Researcher: A loop tyrosine stands out on this face of our target, bacterial tRNA pseudouridine synthase A. The target sequence is: MRNIRLRLAYDGTRYVGWQVQPNGQSIQACLEQAIEQLTGAATRVTAAGRTDSGVHAVGQVANFATASNIPCSNIRSGLQHFLPDEIVVVEVDEVSEEFHATYSATGKWYRYVIHNARPRHPFLGNYAWQYEADLDIEAMQAAAERLIGTHDFRAFETQHPNRASSVRTVDRLDVTRHDQFSTWSLWPVDTEPVTDHGPFIWIDIAADGFLYNMVRAITGTLIQVGRGRMTADQLAAVLADGTRDDAGETAPACGLYLMRVEYDGETIASPDPGSS

The binder, a helical miniprotein of 76 residues, starts as: MTYKEKIEALIAFAFKDPELISMFFSAFDEFMDENDIDDFGFFFFNSNEEEFKKLFEFLKEKYEEFLEEQKEKKKR

Backbone model:
Amino acid sequence: MRNIRLRLAYDGTRYVGWQVQPNGQSIQACLEQAIEQLTGAATRVTAAGRTDSGVHAVGQVANFATASNIPCSNIRSGLQHFLPDEIVVVEVDEVSEEFHATYSATGKWYRYVIHNARPRHPFLGNYAWQYEADLDIEAMQAAAERLIGTHDFRAFETQHPNRASSVRTVDRLDVTRHDQFSTWSLWPVDTEPVTDHGPFIWIDIAADGFLYNMVRAITGTLIQVGRGRMTADQLAAVLADGTRDDAGETAPACGLYLMRVEYDGETIASPDPGSS
Amino acid sequence: MTYKEKIEALIAFAFKDPELISMFFSAFDEFMDENDIDDFGFFFFNSNEEEFKKLFEFLKEKYEEFLEEQKEKKKR
Repeated sequence: MRNIRLRLAYDGTRYVGWQVQPNGQSIQACLEQAIEQLTGAATRVTAAGRTDSGVHAVGQVANFATASNIPCSNIRSGLQHFLPDEIVVVEVDEVSEEFHATYSATGKWYRYVIHNARPRHPFLGNYAWQYEADLDIEAMQAAAERLIGTHDFRAFETQHPNRASSVRTVDRLDVTRHDQFSTWSLWPVDTEPVTDHGPFIWIDIAADGFLYNMVRAITGTLIQVGRGRMTADQLAAVLADGTRDDAGETAPACGLYLMRVEYDGETIASPDPGSS
Repeated sequence: MTYKEKIEALIAFAFKDPELISMFFSAFDEFMDENDIDDFGFFFFNSNEEEFKKLFEFLKEKYEEFLEEQKEKKKR
């Protein structure tokens, strides 16, 4: 029995999200069907993050168990043969039976992409939130710093009456401008050139875990700061004492990307090109 | 053994059987939905023993159902 790990990238635009649902096509269903076609056995896949409808990924991690003897390089190309073009198997490796994509994950990094320029760009509708009004990035970054650390993030989630805890630890939250979209890279780096006036705003957030819609709610609230409609002190008050109604609107799914999943003692990214 | 350790042992055992581990992957999804868990990795690293007891009892029930289904398959 083999434990096969996948790093996946996908355009989520036409999908109802990661999770199998009765009302449309999911990333999970496509992948499970491709695995069955490749190996001849019905196979369940689990993933590090349940991305919502319309949300994208560059570094989703999944695993499955198989009795198949197909080499990992042939698994990658074979799965790609059966998958829709929007779903890419970037890496495949065999891992120990102790590895589990979901419960071994120690953290995640999301990026939200805003195209902040006039006029709107005709090719970005599914891949960035197009926001034409001027945004004060320095104010947004200063306010974002108030969200770093361990807090109760209940004001930034879709309400769940049975949830045990909404306390999370945010390790990183950066708001930066860039000249280029660059989320097309399947090999993202932690730092990329920042500019004073680039039309793209990236909101990069890393945490030990995320609540439902948390990144999109934080993004929508930081937009209110960038518009001058909320101060950093008011954002901190929403975090401390507020409810979902006090936070900004939930940002569109199309700007959100699951960039990377963290595991103890490793980062799930591609090998260096010269090391394979 | 703690309930967390019992769960880890149960999963390691399940990796010996592709149908069994696939059933447990589905059971995790069901448990997440029933308990409004948005991030199972966060749950697993930060829960207390009472919460792990709930998960363990849920997995045990699913395992018993799996065994009954396997008996019915062999009769067909």

Modeller: That tyrosine is Y103. Nothing here is measured: the complexes are computed, and each effect on binding is judged from the predicted interface. Every design is compared with the template, the best design so far. Initially that is the starting sequence, which has no reliable placement on the target.

Researcher: What do F15I in the binder's first helix and F28H in its second do?

Modeller: The design ranks lower. One phenylalanine becomes a smaller, branched hydrophobe and the other a polar ring. Neither version docks convincingly, so contacts cannot explain the drop.

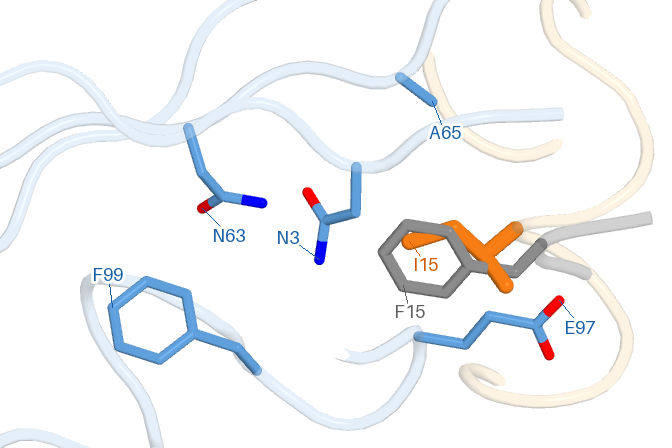
F15I, with the old side chain gray, the new one orange, and target residues including N3, A65 and E97 blue. These views use one predicted model apiece and draw its polar contacts as dashes; the text counts only contacts that most of the models share.

Researcher: And P18L with F25I, both in helix 2?

Modeller: That pair ranks lower too. It removes a rigid proline and an aromatic ring, but the binder's position stays uncertain, as does the cause.

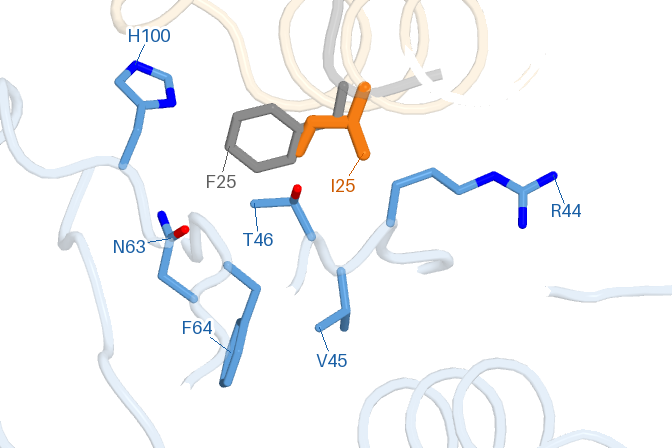
F25I with target residues including R44, V45, T46 and H100.

Researcher: How does I11F in helix 1 fare?

Modeller: Lower than the template. Phenylalanine offers a broader surface than isoleucine, yet no dependable pose emerges to show what it meets.

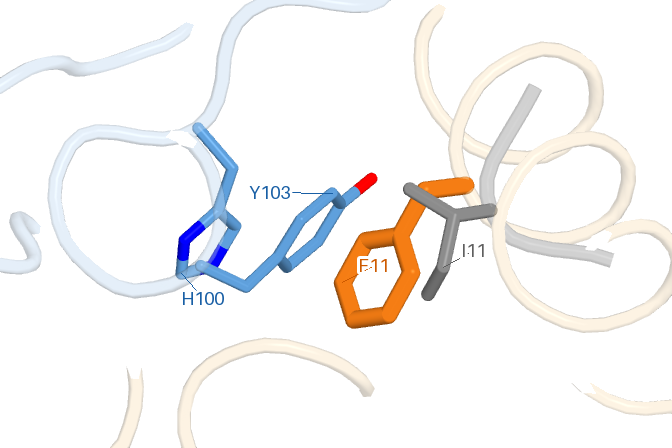
I11F with the target's H100 and Y103.

Researcher: What about F15E?

Modeller: It ranks lower. A negative charge replaces a hydrophobic ring, though I have no trustworthy contacts to connect that to the result.

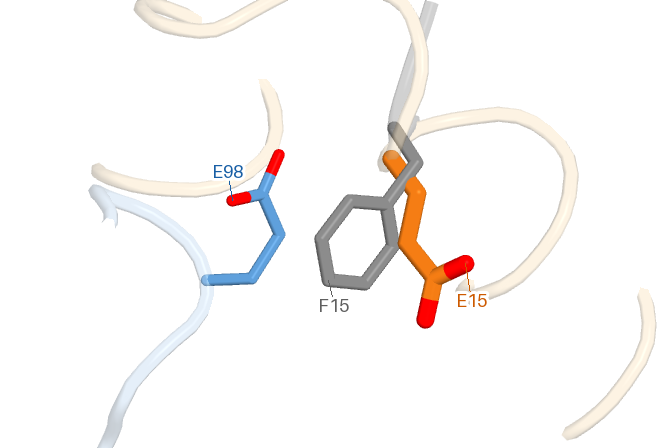
F15E and target E98, with the old binder laid onto the new pose.

Researcher: Suppose F15Q comes with D36Y, in the loop after helix 2?

Modeller: The ranking is again lower. The helix gains a polar amide while the loop trades an acid for an aromatic ring. Docking remains unresolved, and neither edit can be singled out.

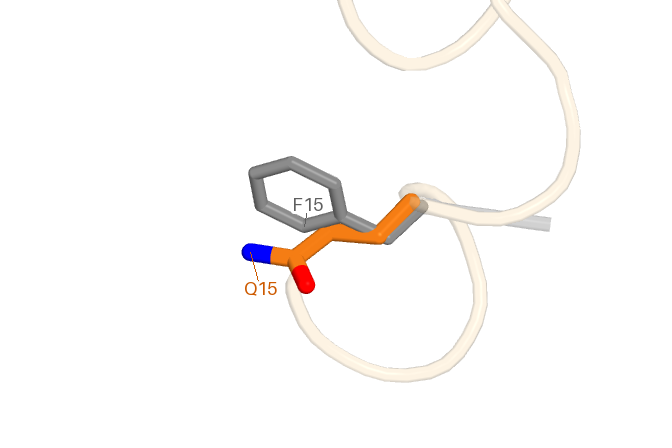
F15Q, with the old binder laid onto the new pose and no target residue near enough to draw.

Researcher: What comes of S22N and F28I in helix 2?

Modeller: They rank about level with the template, which stays. A hydroxyl becomes an amide and a ring becomes a branched chain, without settling where the binder sits.

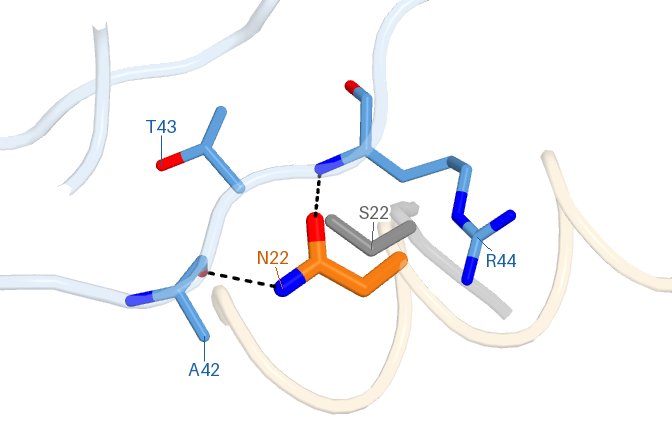
S22N with target residues A42, T43 and R44.

Researcher: And P18F with M32W, in the same helix?

Modeller: This design ranks lower. The added aromatic bulk brings no credible pose, so the reason is unclear.

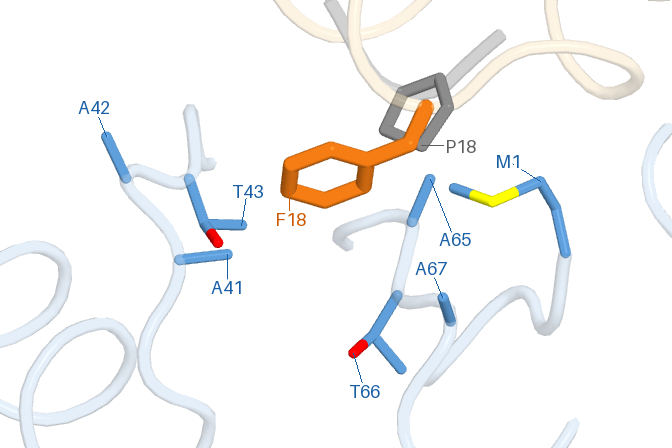
P18F with target residues including M1, A42 and A65.

Researcher: How about I21L and D29Y, also in helix 2?

Modeller: They come out lower. One reshapes a hydrophobic side chain and the other replaces an acid with tyrosine, but the interface is too uncertain to interpret. The starting sequence is still the template.

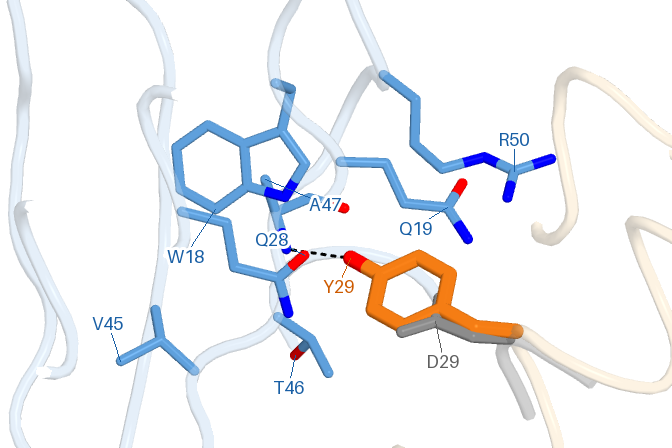
D29Y with target residues including Q19, Q28, T46 and R50.

Researcher: What does F45R do in helix 3?

Modeller: It ranks far higher and becomes the template. Where the phenylalanine had no assignable partners, the arginine packs against target T106 and hydrogen-bonds to the backbone of target A105, T106 and D208. Arginine is long and carries several hydrogen-bond donors, which suit backbone carbonyls, whereas a phenyl ring has none. I infer that this anchor helps fix the binder in one position.

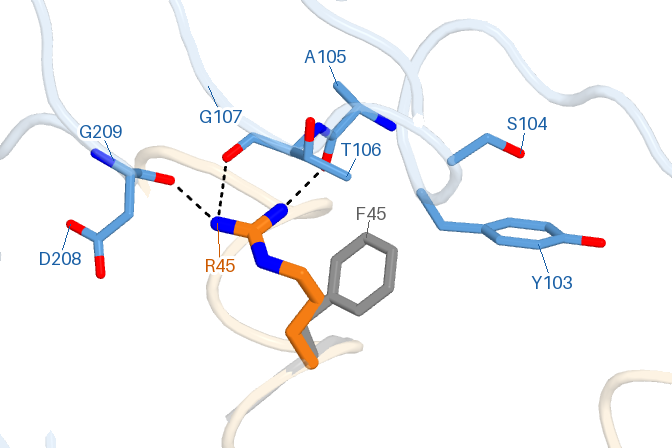
F45R with target residues including A105, T106 and D208.

Researcher: On that template, what about S22N and M32Q in helix 2?

Modeller: The design ranks higher, and both edits carry forward. Binder S22 touched target R44 and hydrogen-bonded to its backbone. N22 keeps that, adds a bond to the backbone of target A42, and rests against T43. Binder M32 only lay against target R50, whereas Q32 also hydrogen-bonds to it. Both amides plausibly suit this polar surface, though their contributions aren't separated.

The binder's loop contacts shift as well. D38 gains a salt bridge with target R168 and loses a bond to the backbone of target Y212, while D36 lets go of target N162.

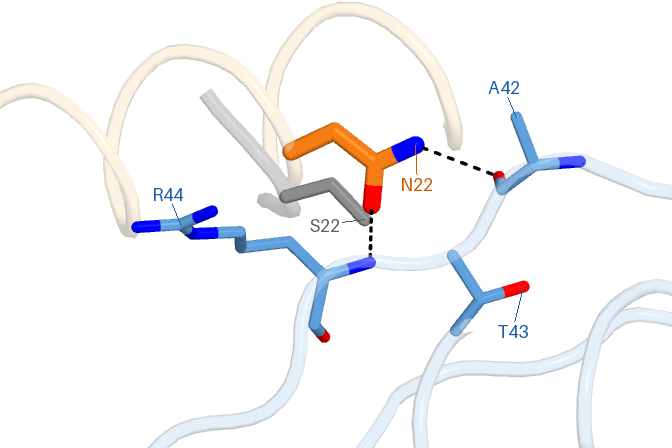
S22N alongside the target's A42, T43 and R44.

Researcher: What happens with F15S and F25S?

Modeller: Together they rank lower. Binder F15 lay against target N3, A65 and E97, while serine offers only a hydrogen bond to E97. Binder F25 covered target R44, T46 and H100, while serine reaches only R44. Elsewhere, binder I11 replaces F28 against target Y103, and N22 leaves target T43. The small side chains probably give up too much packing.

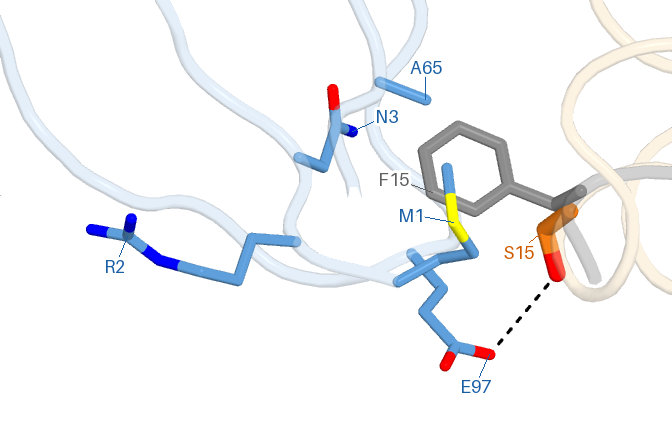
F15S with target residues including N3, A65 and E97.

Researcher: And F15N with F44L in helix 3?

Modeller: Lower as well. N15 hydrogen-bonds to the backbone of target E97 but loses the ring's packing. L44 still meets target Y103, as F44 did. Binder F28 leaves that tyrosine as E8 engages it, and F25 gains target V45. Lost hydrophobic cover at position 15 is a plausible cause, but the smaller residue at 44 may contribute.

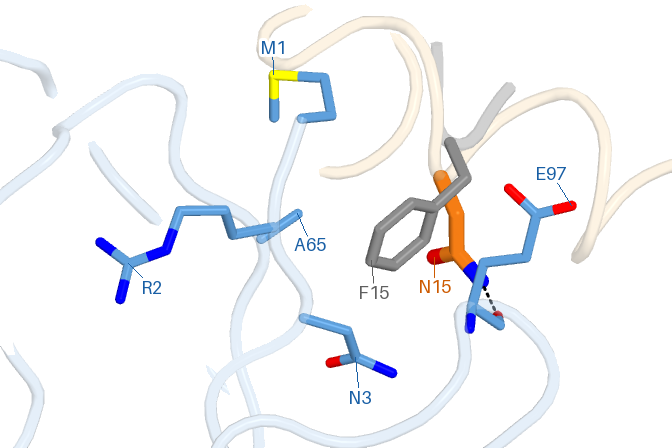
F15N with target residues including M1, N3, A65 and E97.

Researcher: How do A12L in helix 1 and D38N in the loop fare?

Modeller: They rank lower. A12 only grazed target E97, and leucine lies against both E97 and E98. N38 stays against target L211 and Y212 and bonds to the F210 backbone, but loses aspartate's salt bridge with R168 and hydrogen bond to N162. Binder Q32 also loses its bond to target R50, while F40 gains target Y103. The charge at 38 may be worth keeping despite the target's acidic E157 nearby, though this pair doesn't isolate it.

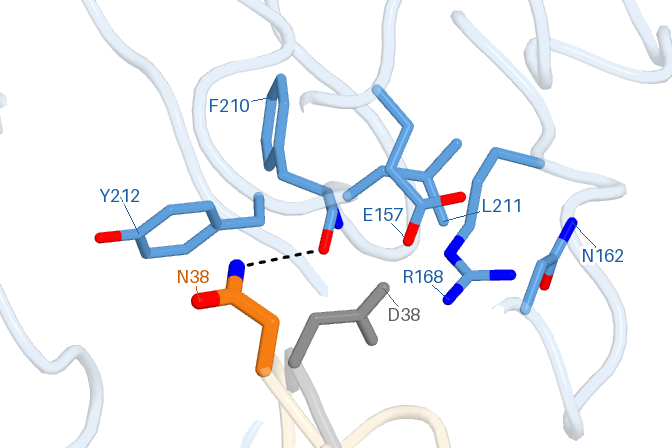
D38N with target residues including E157, R168, F210 and Y212.

Researcher: What about E34F in helix 2 with I37M in the loop?

Modeller: That design ranks far lower. E34 brushed target R163, and the backbone of I37 hydrogen-bonded to target Y212. Neither replacement keeps a consistent contact. Binder D38, D39 and I11 pick up contacts, but F25 loses target T46 and F28 loses target Y103. Since methionine could make the same backbone bond, I suspect a changed loop shape, which either edit might cause.

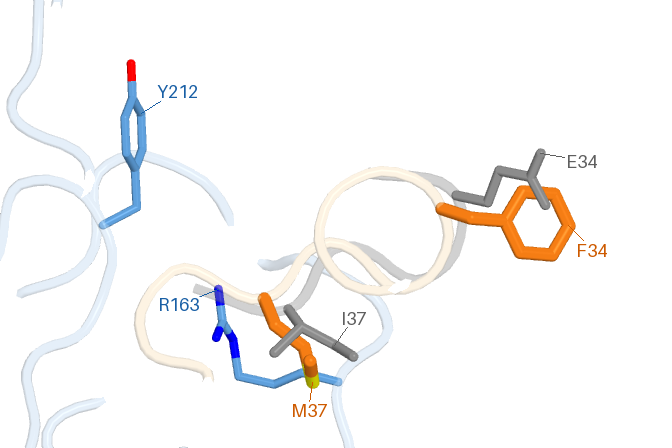
I37M and E34F with the target's R163 and Y212.

Researcher: And F15K together with D38W?

Modeller: Far lower than the template. K15 touches target E97 and bonds to its backbone, but abandons N3 and A65. W38 spreads across target R50, D52, L211 and Y212, giving up the R168 salt bridge and the N162 hydrogen bond. Binder Q32 again loses its bond to target R50. Broader contact at 38 apparently cannot repay the combined losses.

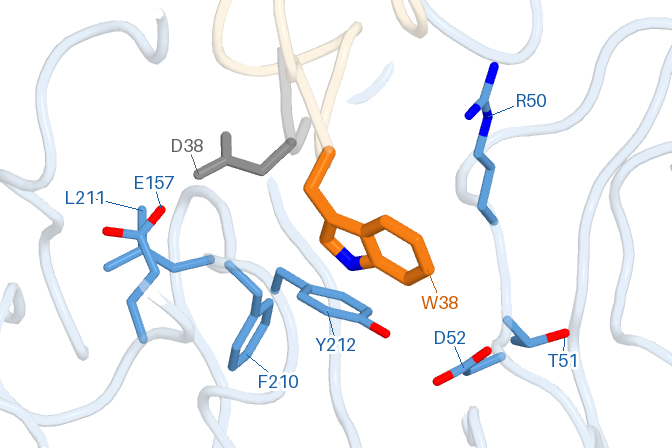
D38W with target residues including R50, D52, L211 and Y212.

Researcher: What does the loop edit D36E do?

Modeller: The ranking is essentially unchanged, so the template keeps D36. Aspartate skimmed target R163 and Y212. The longer glutamate rests against target H160 and hydrogen-bonds to it, while its backbone bonds to R163. These contacts bring no clear gain, perhaps because they merely replace bonds to water.

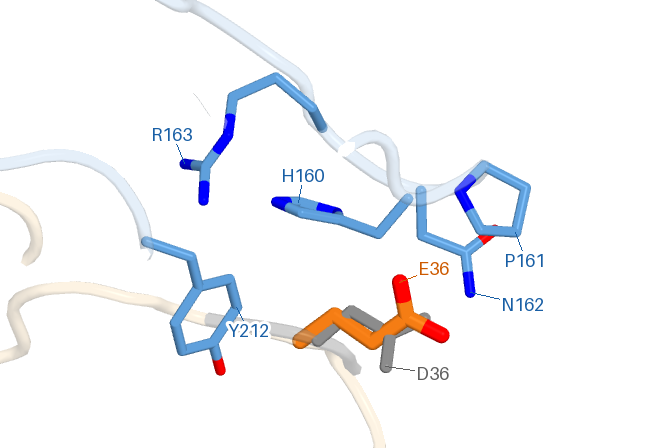
D36E with target residues including H160, R163 and Y212.

Researcher: What about I11F and F15I together in helix 1?

Modeller: The pair ranks higher and enters the template. I11 touched only target H100, whereas F11 spans E98, F99, H100 and Y103. I15 preserves the packing that F15 had against target N3, A65 and E97. Binder E8 also gains target Y103, and F25 gains target V45.

The wider reach at 11 is a plausible explanation, but neither edit is isolated on this template. Both appeared in lower-ranking designs made from the starting sequence, which suggests that such packing pays only once the binder has a settled position.

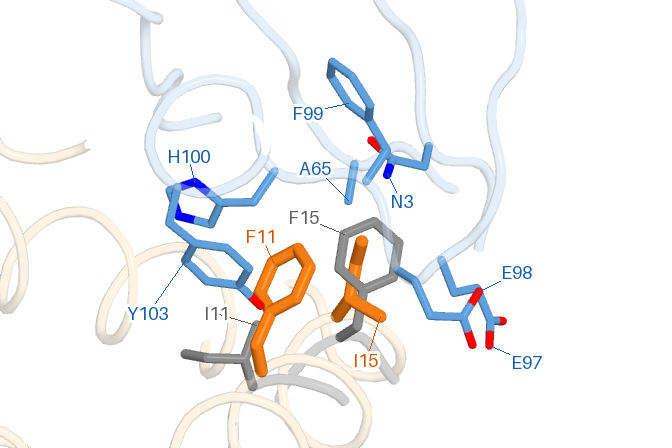
F15I and I11F with target residues including N3, A65, E97, H100 and Y103.

Researcher: Which design is best overall?

Modeller: That one, carrying I11F, F15I, S22N, M32Q and F45R. It ranks far higher than the start, and its interface is predicted with confidence. Its sequence is: MTYKEKIEALFAFAIKDPELINMFFSAFDEFQDENDIDDFGFFFRNSNEEEFKKLFEFLKEKYEEFLEEQKEKKKR

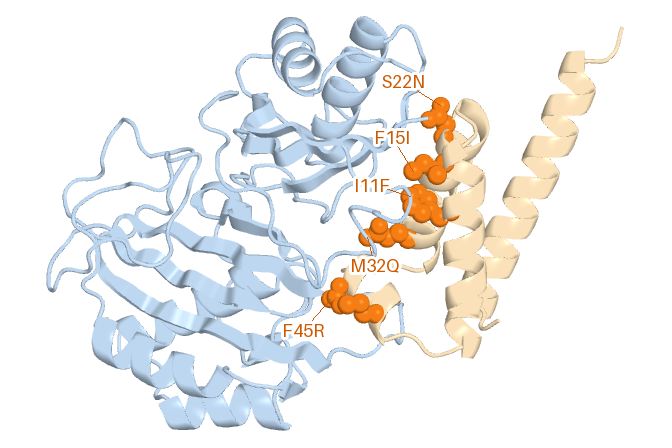
The whole final complex, with the target pale blue, the binder pale orange, and side chains that differ from the start as orange spheres.

Researcher: So what does this target want from a binder?

Modeller: Most clearly, the predictions favor arginine at binder position 45, hydrogen-bonding to the backbone of target A105 and D208. Nearby they favor aromatic cover, with binder F11, F28 and F44 around target Y103. Position 15 appears to need a hydrophobic side chain, isoleucine or phenylalanine, against target N3, A65 and E97, while binder F25 lies along target R44 to T46.

On the polar surface they favor amides, with binder N22 bonding to the backbone of target A42 and R44, and Q32 to target R50. Acids meet the target's basic residues in the final model: binder D29 pairs with R44 and R50, D33 with R50, D38 with R168, and D39 with K108, although none of those acids is tested alone.

The predictions discourage polar or charged residues at 15, shrinking F25, removing the charge at 38, and disturbing the region where the I37 backbone meets target Y212. Most of those warnings rest on paired edits, so the individual causes are inferred. Extra bulk or another hydrogen bond does not reliably improve predicted binding, especially when it costs existing packing or a salt bridge.